Substitutions in a minibinder against polyhydroxyalkanoic acid synthase

The surface that the binder covered on polyhydroxyalkanoic acid synthase from Ignavibacteriota was a largely hydrophobic stretch of strands and helices, bordered by polar and charged side chains. The 63-residue minibinder laid its first helix along this surface, while its second mainly followed the target's last helix. All the complexes described here were computer models, and all binding outcomes were predicted from them rather than measured.

Target sequence, possibly a single domain of the enzyme: MSRIKKQFQTKYKADELKNWVSAELLPNPMLSQAINQAAWNGYDLFLDTKIGKGNIIIRDYLVDIDFELNFIGSMASKTIEDTLDQEFKKLESKK

Starting binder: SSEKVMLRFAFDLIVLASNFVDAMEKAKSKEEKEKAFKNFEEEVKKKRKEAEEEAEKEEEEEN

Predicted starting complex, target first:
Amino acid sequence: MSRIKKQFQTKYKADELKNWVSAELLPNPMLSQAINQAAWNGYDLFLDTKIGKGNIIIRDYLVDIDFELNFIGSMASKTIEDTLDQEFKKLESKK
Amino acid sequence: SSEKVMLRFAFDLIVLASNFVDAMEKAKSKEEKEKAFKNFEEEVKKKRKEAEEEAEKEEEEEN
Repeated sequence: MSRIKKQFQTKYKADELKNWVSAELLPNPMLSQAINQAAWNGYDLFLDTKIGKGNIIIRDYLVDIDFELNFIGSMASKTIEDTLDQEFKKLESKK
Repeated sequence: SSEKVMLRFAFDLIVLASNFVDAMEKAKSKEEKEKAFKNFEEEVKKKRKEAEEEAEKEEEEEN
């Protein structure tokens, strides 16, 4: 099993970003086919999906992604992690 | 902003990887499994390019 942990700074307070995720990202019908369960516990979004399960942890000016891939999802883990790492580096370089 | 684009891209990856899982579950040969992975990689490249273009556009609007 592979685990993806990423953290990045944001310019948003937790309330603002949680509301945006709930209004703009979660209502995606293609996403609903991939997600078995999505649930908020405060500012932690729990996701149970076909590729694994984990949390998107939203705080003031910070997002922490902590996802555990299942067996088949782990086959995709290098592509997912490398891609996220490259986008994360772009966020850091724009400080 | 780039942070919102990053989150949207992460959710898009969940969708693309889910399609990969579906294709792997249906694949009956080594060749079909390899094709499923290559298709997934191609879809990721395409979506990543779209996210990069979206981030550039949002930065221009913020100025």

Each mutant was made from the incumbent, the best design up to that point, and its substitutions were carried forward only if it brought a predicted gain. Substituted residues always belonged to the binder.

1. Ser2→Asn + Phe40→Thr changed a serine that grazed target Leu91 and Lys94 and a second-helix ring that rested on target Ala76 and Thr79. The result was a predicted loss. Asn2 settled against target Leu91, but Thr40 made no lasting contact, and binder Ser1 lost its hydrogen bond to target Tyr12. Threonine was probably too small to replace the ring, although the disturbed N-terminus may also have mattered.

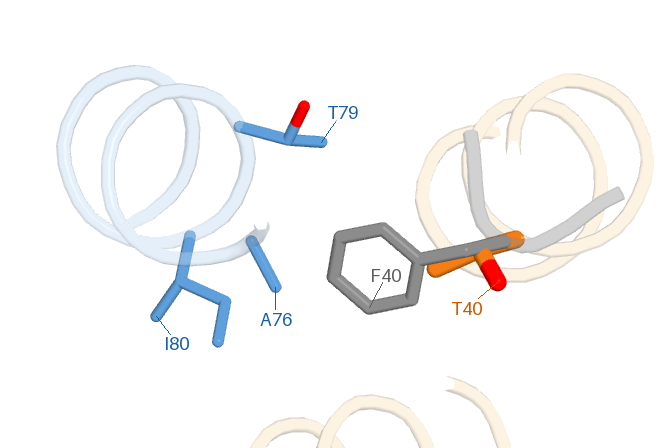
Phe40→Thr is shown with the old side chain in gray, the new one in orange, and target Ala76, Thr79 and Ile80 in blue. The close-ups each come from a single predicted structure, whose polar contacts are dashed; the discussion ignores those that don't recur across predictions.

2. Ser2→Trp + Met24→Ile altered the same serine and a first-helix methionine lying against target Met75. Predicted binding was essentially unchanged. Trp2 reached target Phe8, Phe88, Leu91 and Glu92, and Ile24 kept the Met75 contact. The extra packing brought no evident benefit, a reminder that touching more of the target need not improve a design.

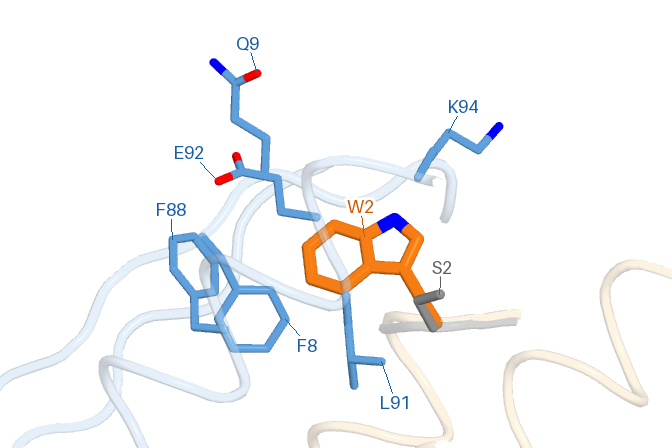
Ser2→Trp is shown with target Phe8, Phe88, Leu91 and Glu92.

3. Arg8→Met + Ala10→Glu + Glu25→Tyr + Glu52→Gln spanned both helices. Arg8 had lain on target Trp20 and Leu25, Ala10 and Glu25 had brushed target Leu84 and Ile72 respectively, and Glu52 had formed a salt bridge with target Lys90. A predicted loss followed. Met8 kept arginine's partners, Tyr25 and Gln52 had no stable ones, and Glu10 pressed against target Ile65. Burying a carboxylate against this hydrophobic strand residue was a plausible cost, though it was not tested alone.

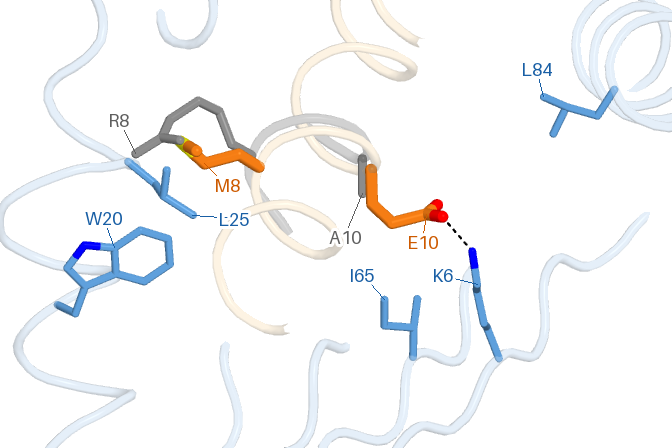
Arg8→Met + Ala10→Glu are shown with target Trp20, Leu25, Ile65 and Leu84.

4. Phe9→Ser + Val15→Ala + Glu41→Leu + Glu62→Met came next. Phe9 had covered target Thr83 and Glu87, Val15 had met target Met30 and Leu31, Glu41 had skimmed target Thr79, and Glu62 had paired with target Lys11. The prediction stayed about level. Ser9 and Met62 hardly reached the target and Ala15 kept only Met30, but Leu41 leaned on target Thr79 and binder Leu13 gained target Ile80 and Thr83. The new packing may have offset what was removed.

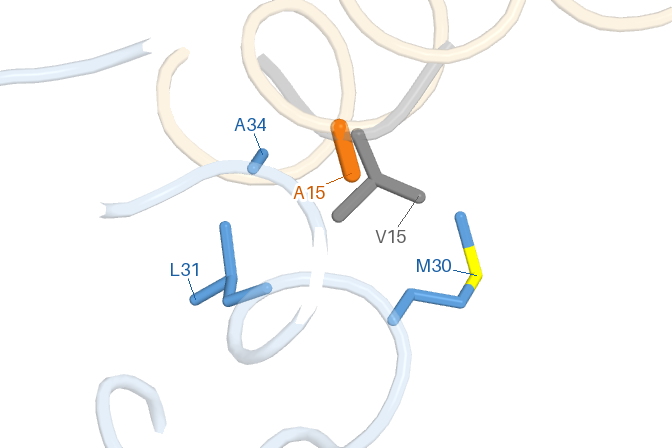
Val15→Ala is shown with target Met30, Leu31 and Ala34.

5. Val15→Met + Ser18→Leu + Phe37→Ile + Glu62→Asp revisited the partners of target Met30, Leu31 and Lys11. Ser18 had sat against target Ala34 and Lys50, and Phe37 had lightly touched target Met75 and Thr79. This mutant gave a predicted loss. Met15 kept its contacts and Leu18 added target Thr49 and Ile51, while Asp62 lost the salt bridge and binder Ser1 lost its side-chain hold on target Tyr12. Bulk in the middle of the first helix may have shifted its seating.

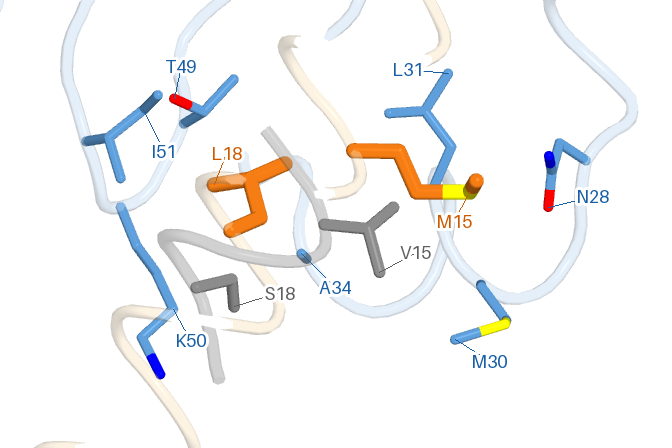
Val15→Met + Ser18→Leu are shown with target Met30, Leu31, Ala34, Thr49, Lys50 and Ile51.

6. Met6→Ile + Arg48→Gln replaced a methionine on target Phe8 and Glu87 and an arginine that touched target Thr83, hydrogen-bonded to Gln86 and paired with Glu87, close to the positive Lys90. With a predicted gain, this became the incumbent. Ile6 nestled against target Glu87, Phe88 and Leu91, and Gln48 hydrogen-bonded to both Gln86 and Glu87. Better hydrophobic fit, relief of charge repulsion, or both could have been responsible.

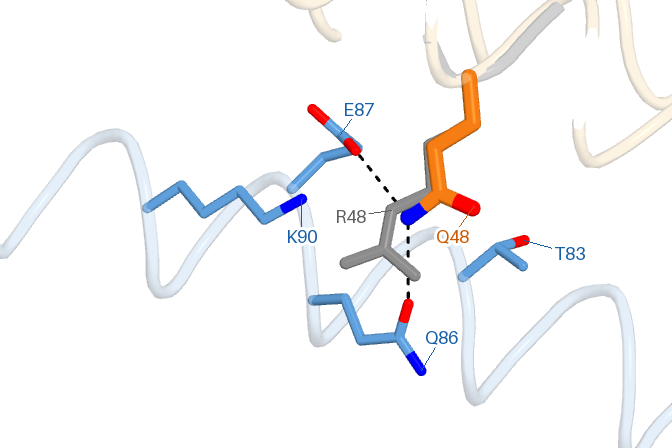
Arg48→Gln is shown with target Thr83, Gln86, Glu87 and Lys90.

7. Glu59→Asn + Glu62→Ala exchanged two acids near the binder's C-terminus that had formed salt bridges with target Lys94 and Lys11, respectively. Neither a gain nor a loss was predicted. Asn59 only grazed Lys94, and Ala62 had no regular partner. Such peripheral bridges were probably worth little, since water competes well for exposed charges.

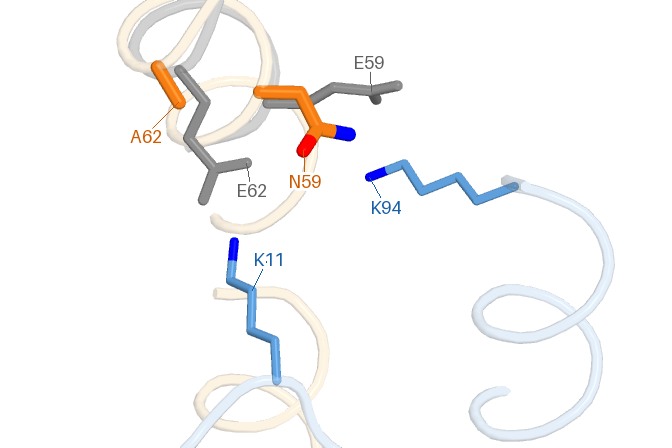
Glu59→Asn + Glu62→Ala are shown with target Lys11 and Lys94.

8. Ser1→Asn + Phe37→Tyr changed the serine that lay against and hydrogen-bonded to target Tyr12, along with the ring that skirted target Met75 and Thr79. The pair produced a predicted loss. Tyr37 gained a hydrogen bond to Thr79, but Asn1 scarcely reached Tyr12, and binder Glu62 parted from target Lys11. Loosening the N-terminus was a likely cause, though a cost at position 37 remained possible.

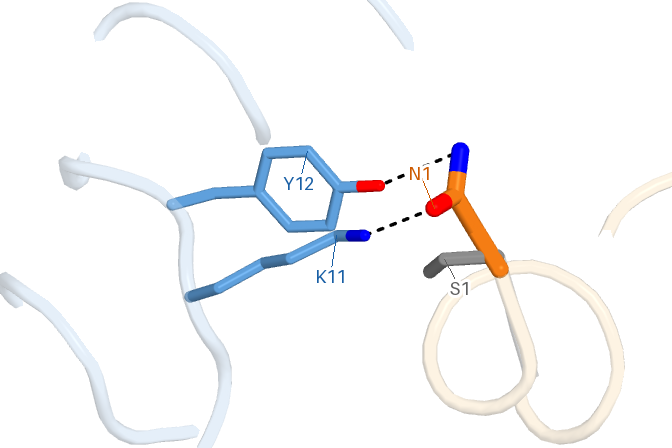
Ser1→Asn is shown with target Lys11 and Tyr12.

9. Gln48→His + Glu52→Lys involved neighbors on the second helix. Gln48 had hydrogen-bonded to target Gln86 and Glu87, while Glu52 had lain between the target's repelling Glu87 and attracting Lys90. Predicted binding held about steady. His48 kept the Glu87 hydrogen bond and contacted target Thr83 and Gln86, whereas Lys52 made only glancing contacts. Histidine seemed an adequate stand-in for glutamine, having similar reach and polarity.

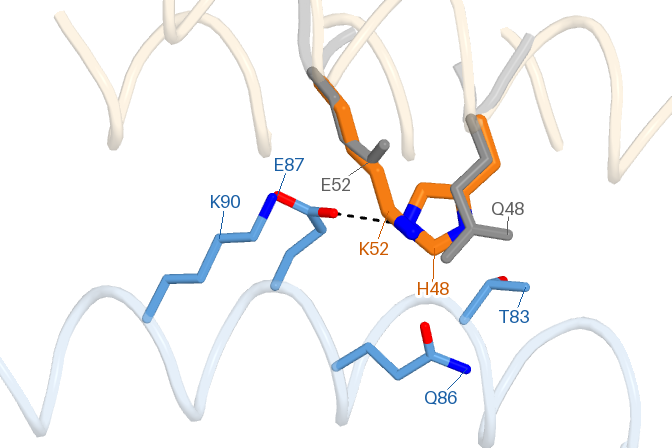
Gln48→His + Glu52→Lys are shown with target Thr83, Gln86, Glu87 and Lys90.

10. In Ser2→Ala + Phe9→Met, the serine had brushed target Leu91 and the ring had covered target Thr83, Leu84 and Glu87. The models put this mutant on a par with the incumbent. Ala2 met Leu91, Met9 kept Thr83 and Glu87, and binder Gln48 lost its hydrogen bond to Glu87. Together with the earlier Phe9→Ser, this suggested that position 9 did not require a ring.

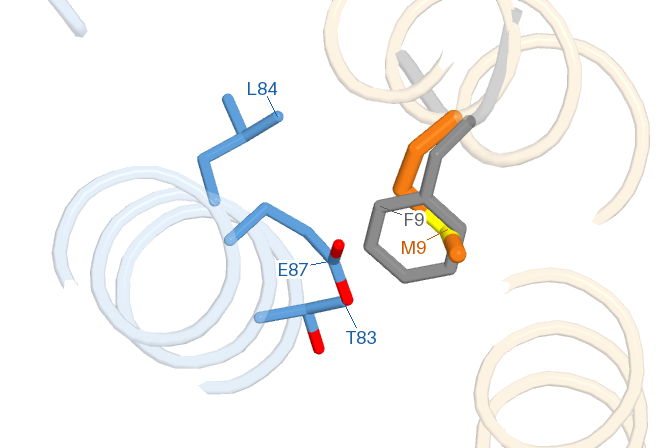
Phe9→Met is shown with target Thr83, Leu84 and Glu87.

11. Lys4→Trp + Phe40→Tyr altered a lysine lying along target Tyr12 and Trp20 and the ring on target Ala76 and Thr79. The predicted loss was large. Trp4 added target Leu17 as binder Leu7 lost it, and Tyr40 kept its packing while hydrogen-bonding to the Ala76 backbone. The contacts did not explain so large a drop, although crowding by the indole or burial of the hydroxyl might have contributed.

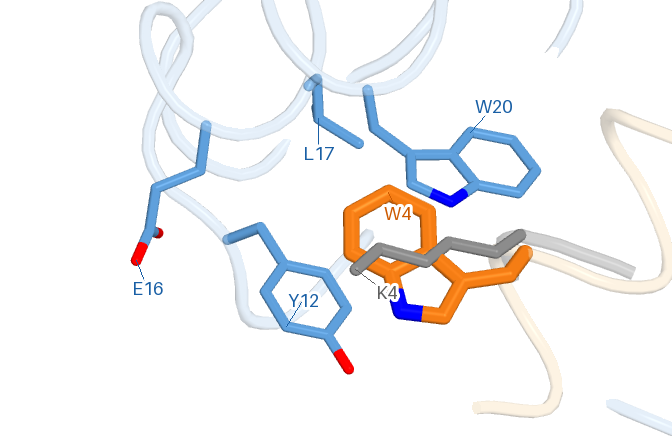
Lys4→Trp is shown with target Tyr12, Glu16, Leu17 and Trp20.

12. Leu13→Ile + Gln48→Asn changed a leucine against target Ile80 and Leu84 and the glutamine that engaged target Thr83, Gln86 and Glu87. A loss was predicted. Ile13 retained both partners, but Asn48 kept only the Gln86 hydrogen bond. Being one methylene shorter, asparagine probably could not span this polar patch, though the altered branching at position 13 could also have counted.

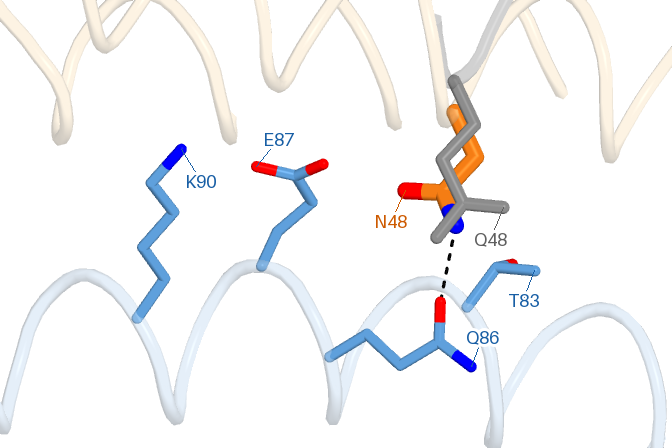
Gln48→Asn is shown with target Thr83, Gln86, Glu87 and Lys90.

13. Ser1→Asp + Glu3→Ser replaced the hydrogen-bond partner of target Tyr12 and a glutamate stretched across target Phe8, Thr10 and Leu91. The outcome was a predicted loss. Asp1 moved to target Lys11, while Ser3 kept Thr10 and hydrogen-bonded to the backbone of target Gln9. As in mutants 1, 5 and 8, a setback accompanied loss of the serine's bond to Tyr12, which suggested, without proving, that it mattered.

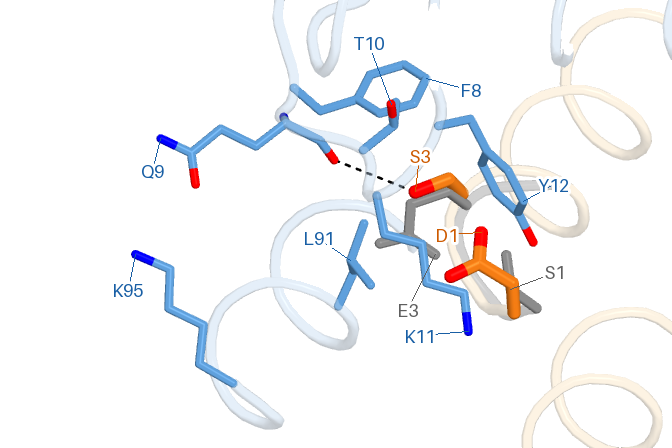
Ser1→Asp + Glu3→Ser are shown with target Phe8, Gln9, Thr10, Lys11, Tyr12 and Leu91.

14. Glu3→Tyr + Ala17→Pro changed that same glutamate and a mid-helix alanine resting on target Ile51. This brought a large predicted loss. Tyr3 spread over target Gln9 through Tyr12 and kept Leu91, and Pro17 still touched Ile51, but binder Leu7 and Phe11 lost target Phe8 and Leu26, respectively. Proline cannot donate a backbone hydrogen bond, so it may have distorted the main binding helix.

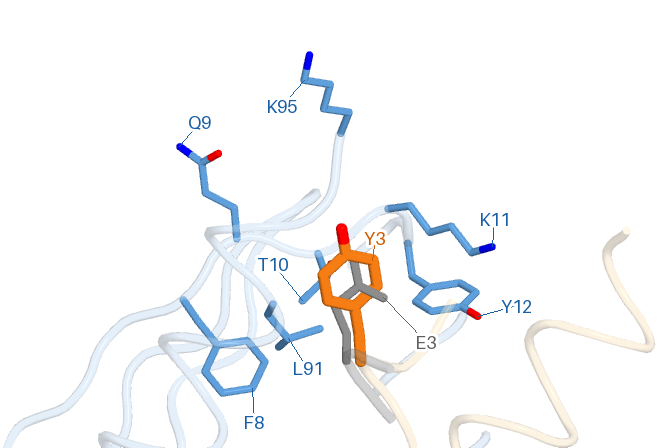
Glu3→Tyr is shown with target Phe8, Gln9, Thr10, Lys11, Tyr12 and Leu91.

15. Glu25→Asp + Glu52→Asn exchanged one acid that skimmed target Ile72 and another between target Glu87 and Lys90. The prediction hardly moved. Asp25 had no persistent contact, and Asn52 hydrogen-bonded to Lys90. Removing the charge at position 52 gave up an attraction and a repulsion together, and the two may have roughly cancelled.

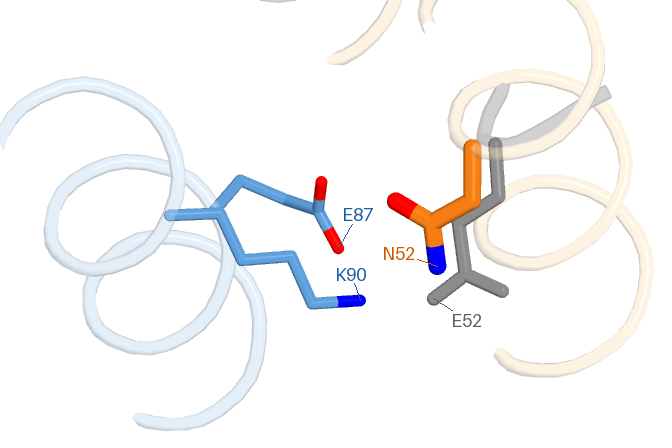
Glu52→Asn is shown with target Glu87 and Lys90.

16. Glu52→Arg + Glu61→Lys reversed the charge between target Glu87 and Lys90 and another that had no stable target contact. A predicted gain made this the new incumbent. Arg52 formed a salt bridge with Glu87 and a hydrogen bond to target Gln86, despite lying near Lys90, while Lys61 remained unengaged. Arginine was the likelier contributor, perhaps because its broad guanidinium group engaged partners that lysine had only grazed in mutant 9.

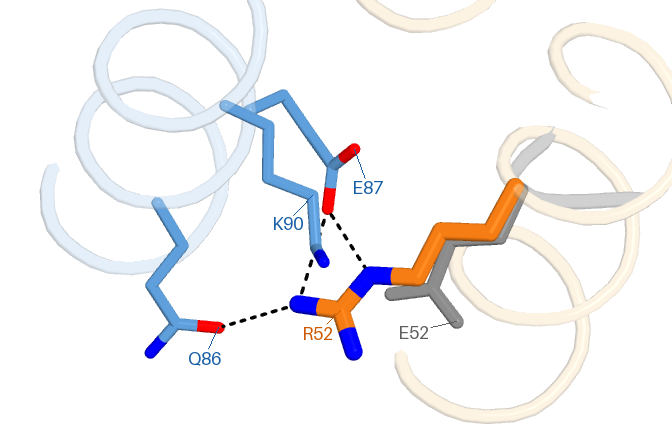
Glu52→Arg is shown with target Gln86, Glu87 and Lys90.

17. Phe37→Ile + Glu62→Lys altered the ring bordering target Met75 and Thr79 and the acid paired with target Lys11. The models returned a predicted loss. Ile37 fell out of contact, and Lys62 put a positive charge near Lys11. Neutral residues at position 62 had been tolerated, so repulsion was more plausible than the missing bridge. However, all three mutants lacking Phe37 had fared worse, which also cast suspicion on that substitution.

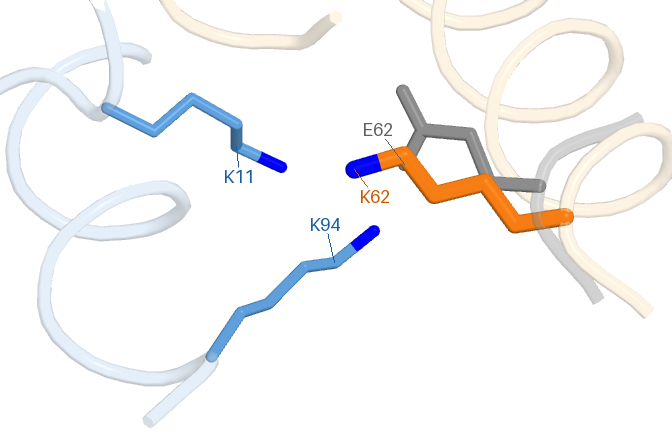
Glu62→Lys is shown with target Lys11 and Lys94.

18. Lys4→Leu + Ala10→Ile + Ser18→Ala + Lys26→Ala all lay in the first helix. Lys4 had rested on target Tyr12 and Trp20, Ala10 had brushed target Leu84, Ser18 had met target Ala34 and Lys50, and Lys26 had lacked a steady partner. The combination yielded a predicted gain and became the incumbent. Leu4 and Ala18 kept the old contacts, Ala26 stayed free, and Ile10 reached target Phe8 and Ile65. Filling hydrophobic space where glutamate had accompanied a loss was an attractive explanation, but no mutant isolated it.

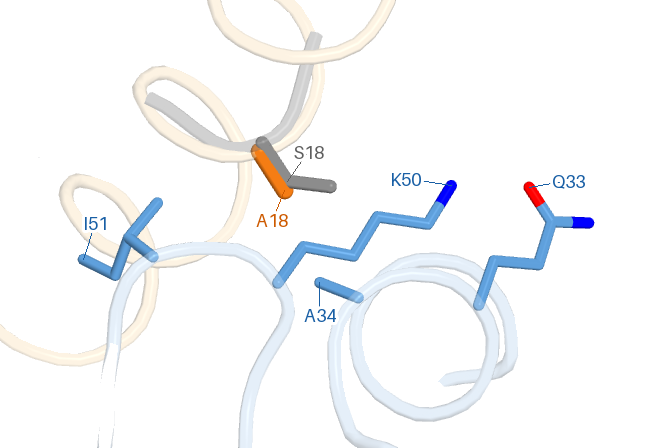
Ser18→Ala is shown with target Gln33, Ala34, Lys50 and Ile51.

19. Ser2→Val + Ile6→Met changed the serine at the edge of target Leu91 and the isoleucine seated among target Phe8, Glu87, Phe88 and Leu91. A predicted loss left the incumbent in place. Val2 picked up Leu91, while binder Met6 and Glu3 both lost it. Read alongside mutant 6, this suggested that isoleucine fitted position 6 better, although both comparisons included a second substitution.

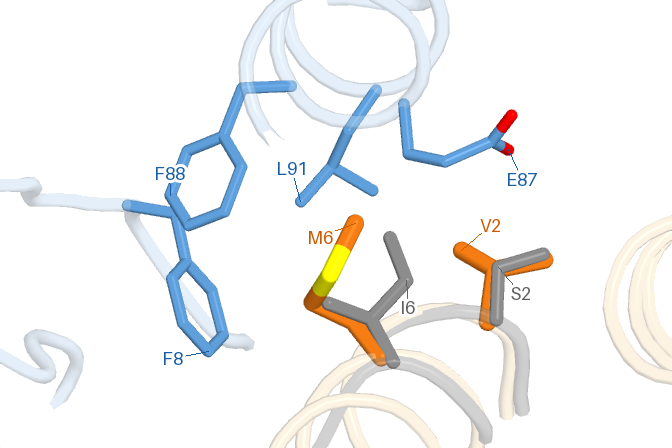
Ser2→Val + Ile6→Met are shown with target Phe8, Glu87, Phe88 and Leu91.

The best design overall was mutant 18, which carried Lys4→Leu + Met6→Ile + Ala10→Ile + Ser18→Ala + Lys26→Ala + Arg48→Gln + Glu52→Arg + Glu61→Lys. It showed a large predicted gain over the start, and its interface was modeled with confidence.

Final binder: SSELVILRFIFDLIVLAANFVDAMEAAKSKEEKEKAFKNFEEEVKKKQKEAREEAEKEEEKEN

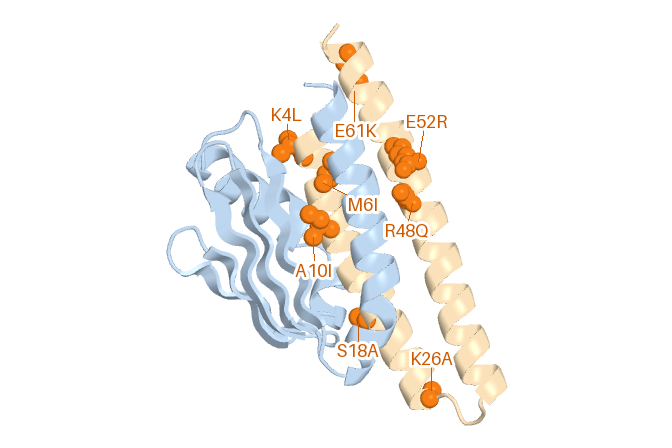
The final complex is shown with the target in pale blue, the binder in pale orange, and side chains that differ from the start as orange spheres.

The predictions favored a first helix with a continuous hydrophobic face. Binder Ile6 met target Phe8, Phe88 and Leu91, and binder Ile10 met target Phe8 and Ile65. Binder Leu7, Phe11 and Ile14 also reached the target's strands, and binder Phe20 covered target Met75 and Ala76, though these four were never varied. Around this core, the preferred binder had serine at position 1 to bond with target Tyr12, leucine at 4, small residues at 17 and 18, and phenylalanines at 37 and 40. Against target Gln86 and Glu87, the models favored polar side chains with enough reach: glutamine, or perhaps histidine, at binder position 48 and arginine at 52.

Because substitutions always came in groups, the cautions were inferences too. In the binder, the predictions argued against proline within the first helix, an acid at 10, tryptophan at 4, added bulk at 15 and 18, threonine or tyrosine at 40, a shortened side chain at 48, and a positive charge at 62. Extra packing at position 2 and the C-terminal salt bridges offered little predicted benefit.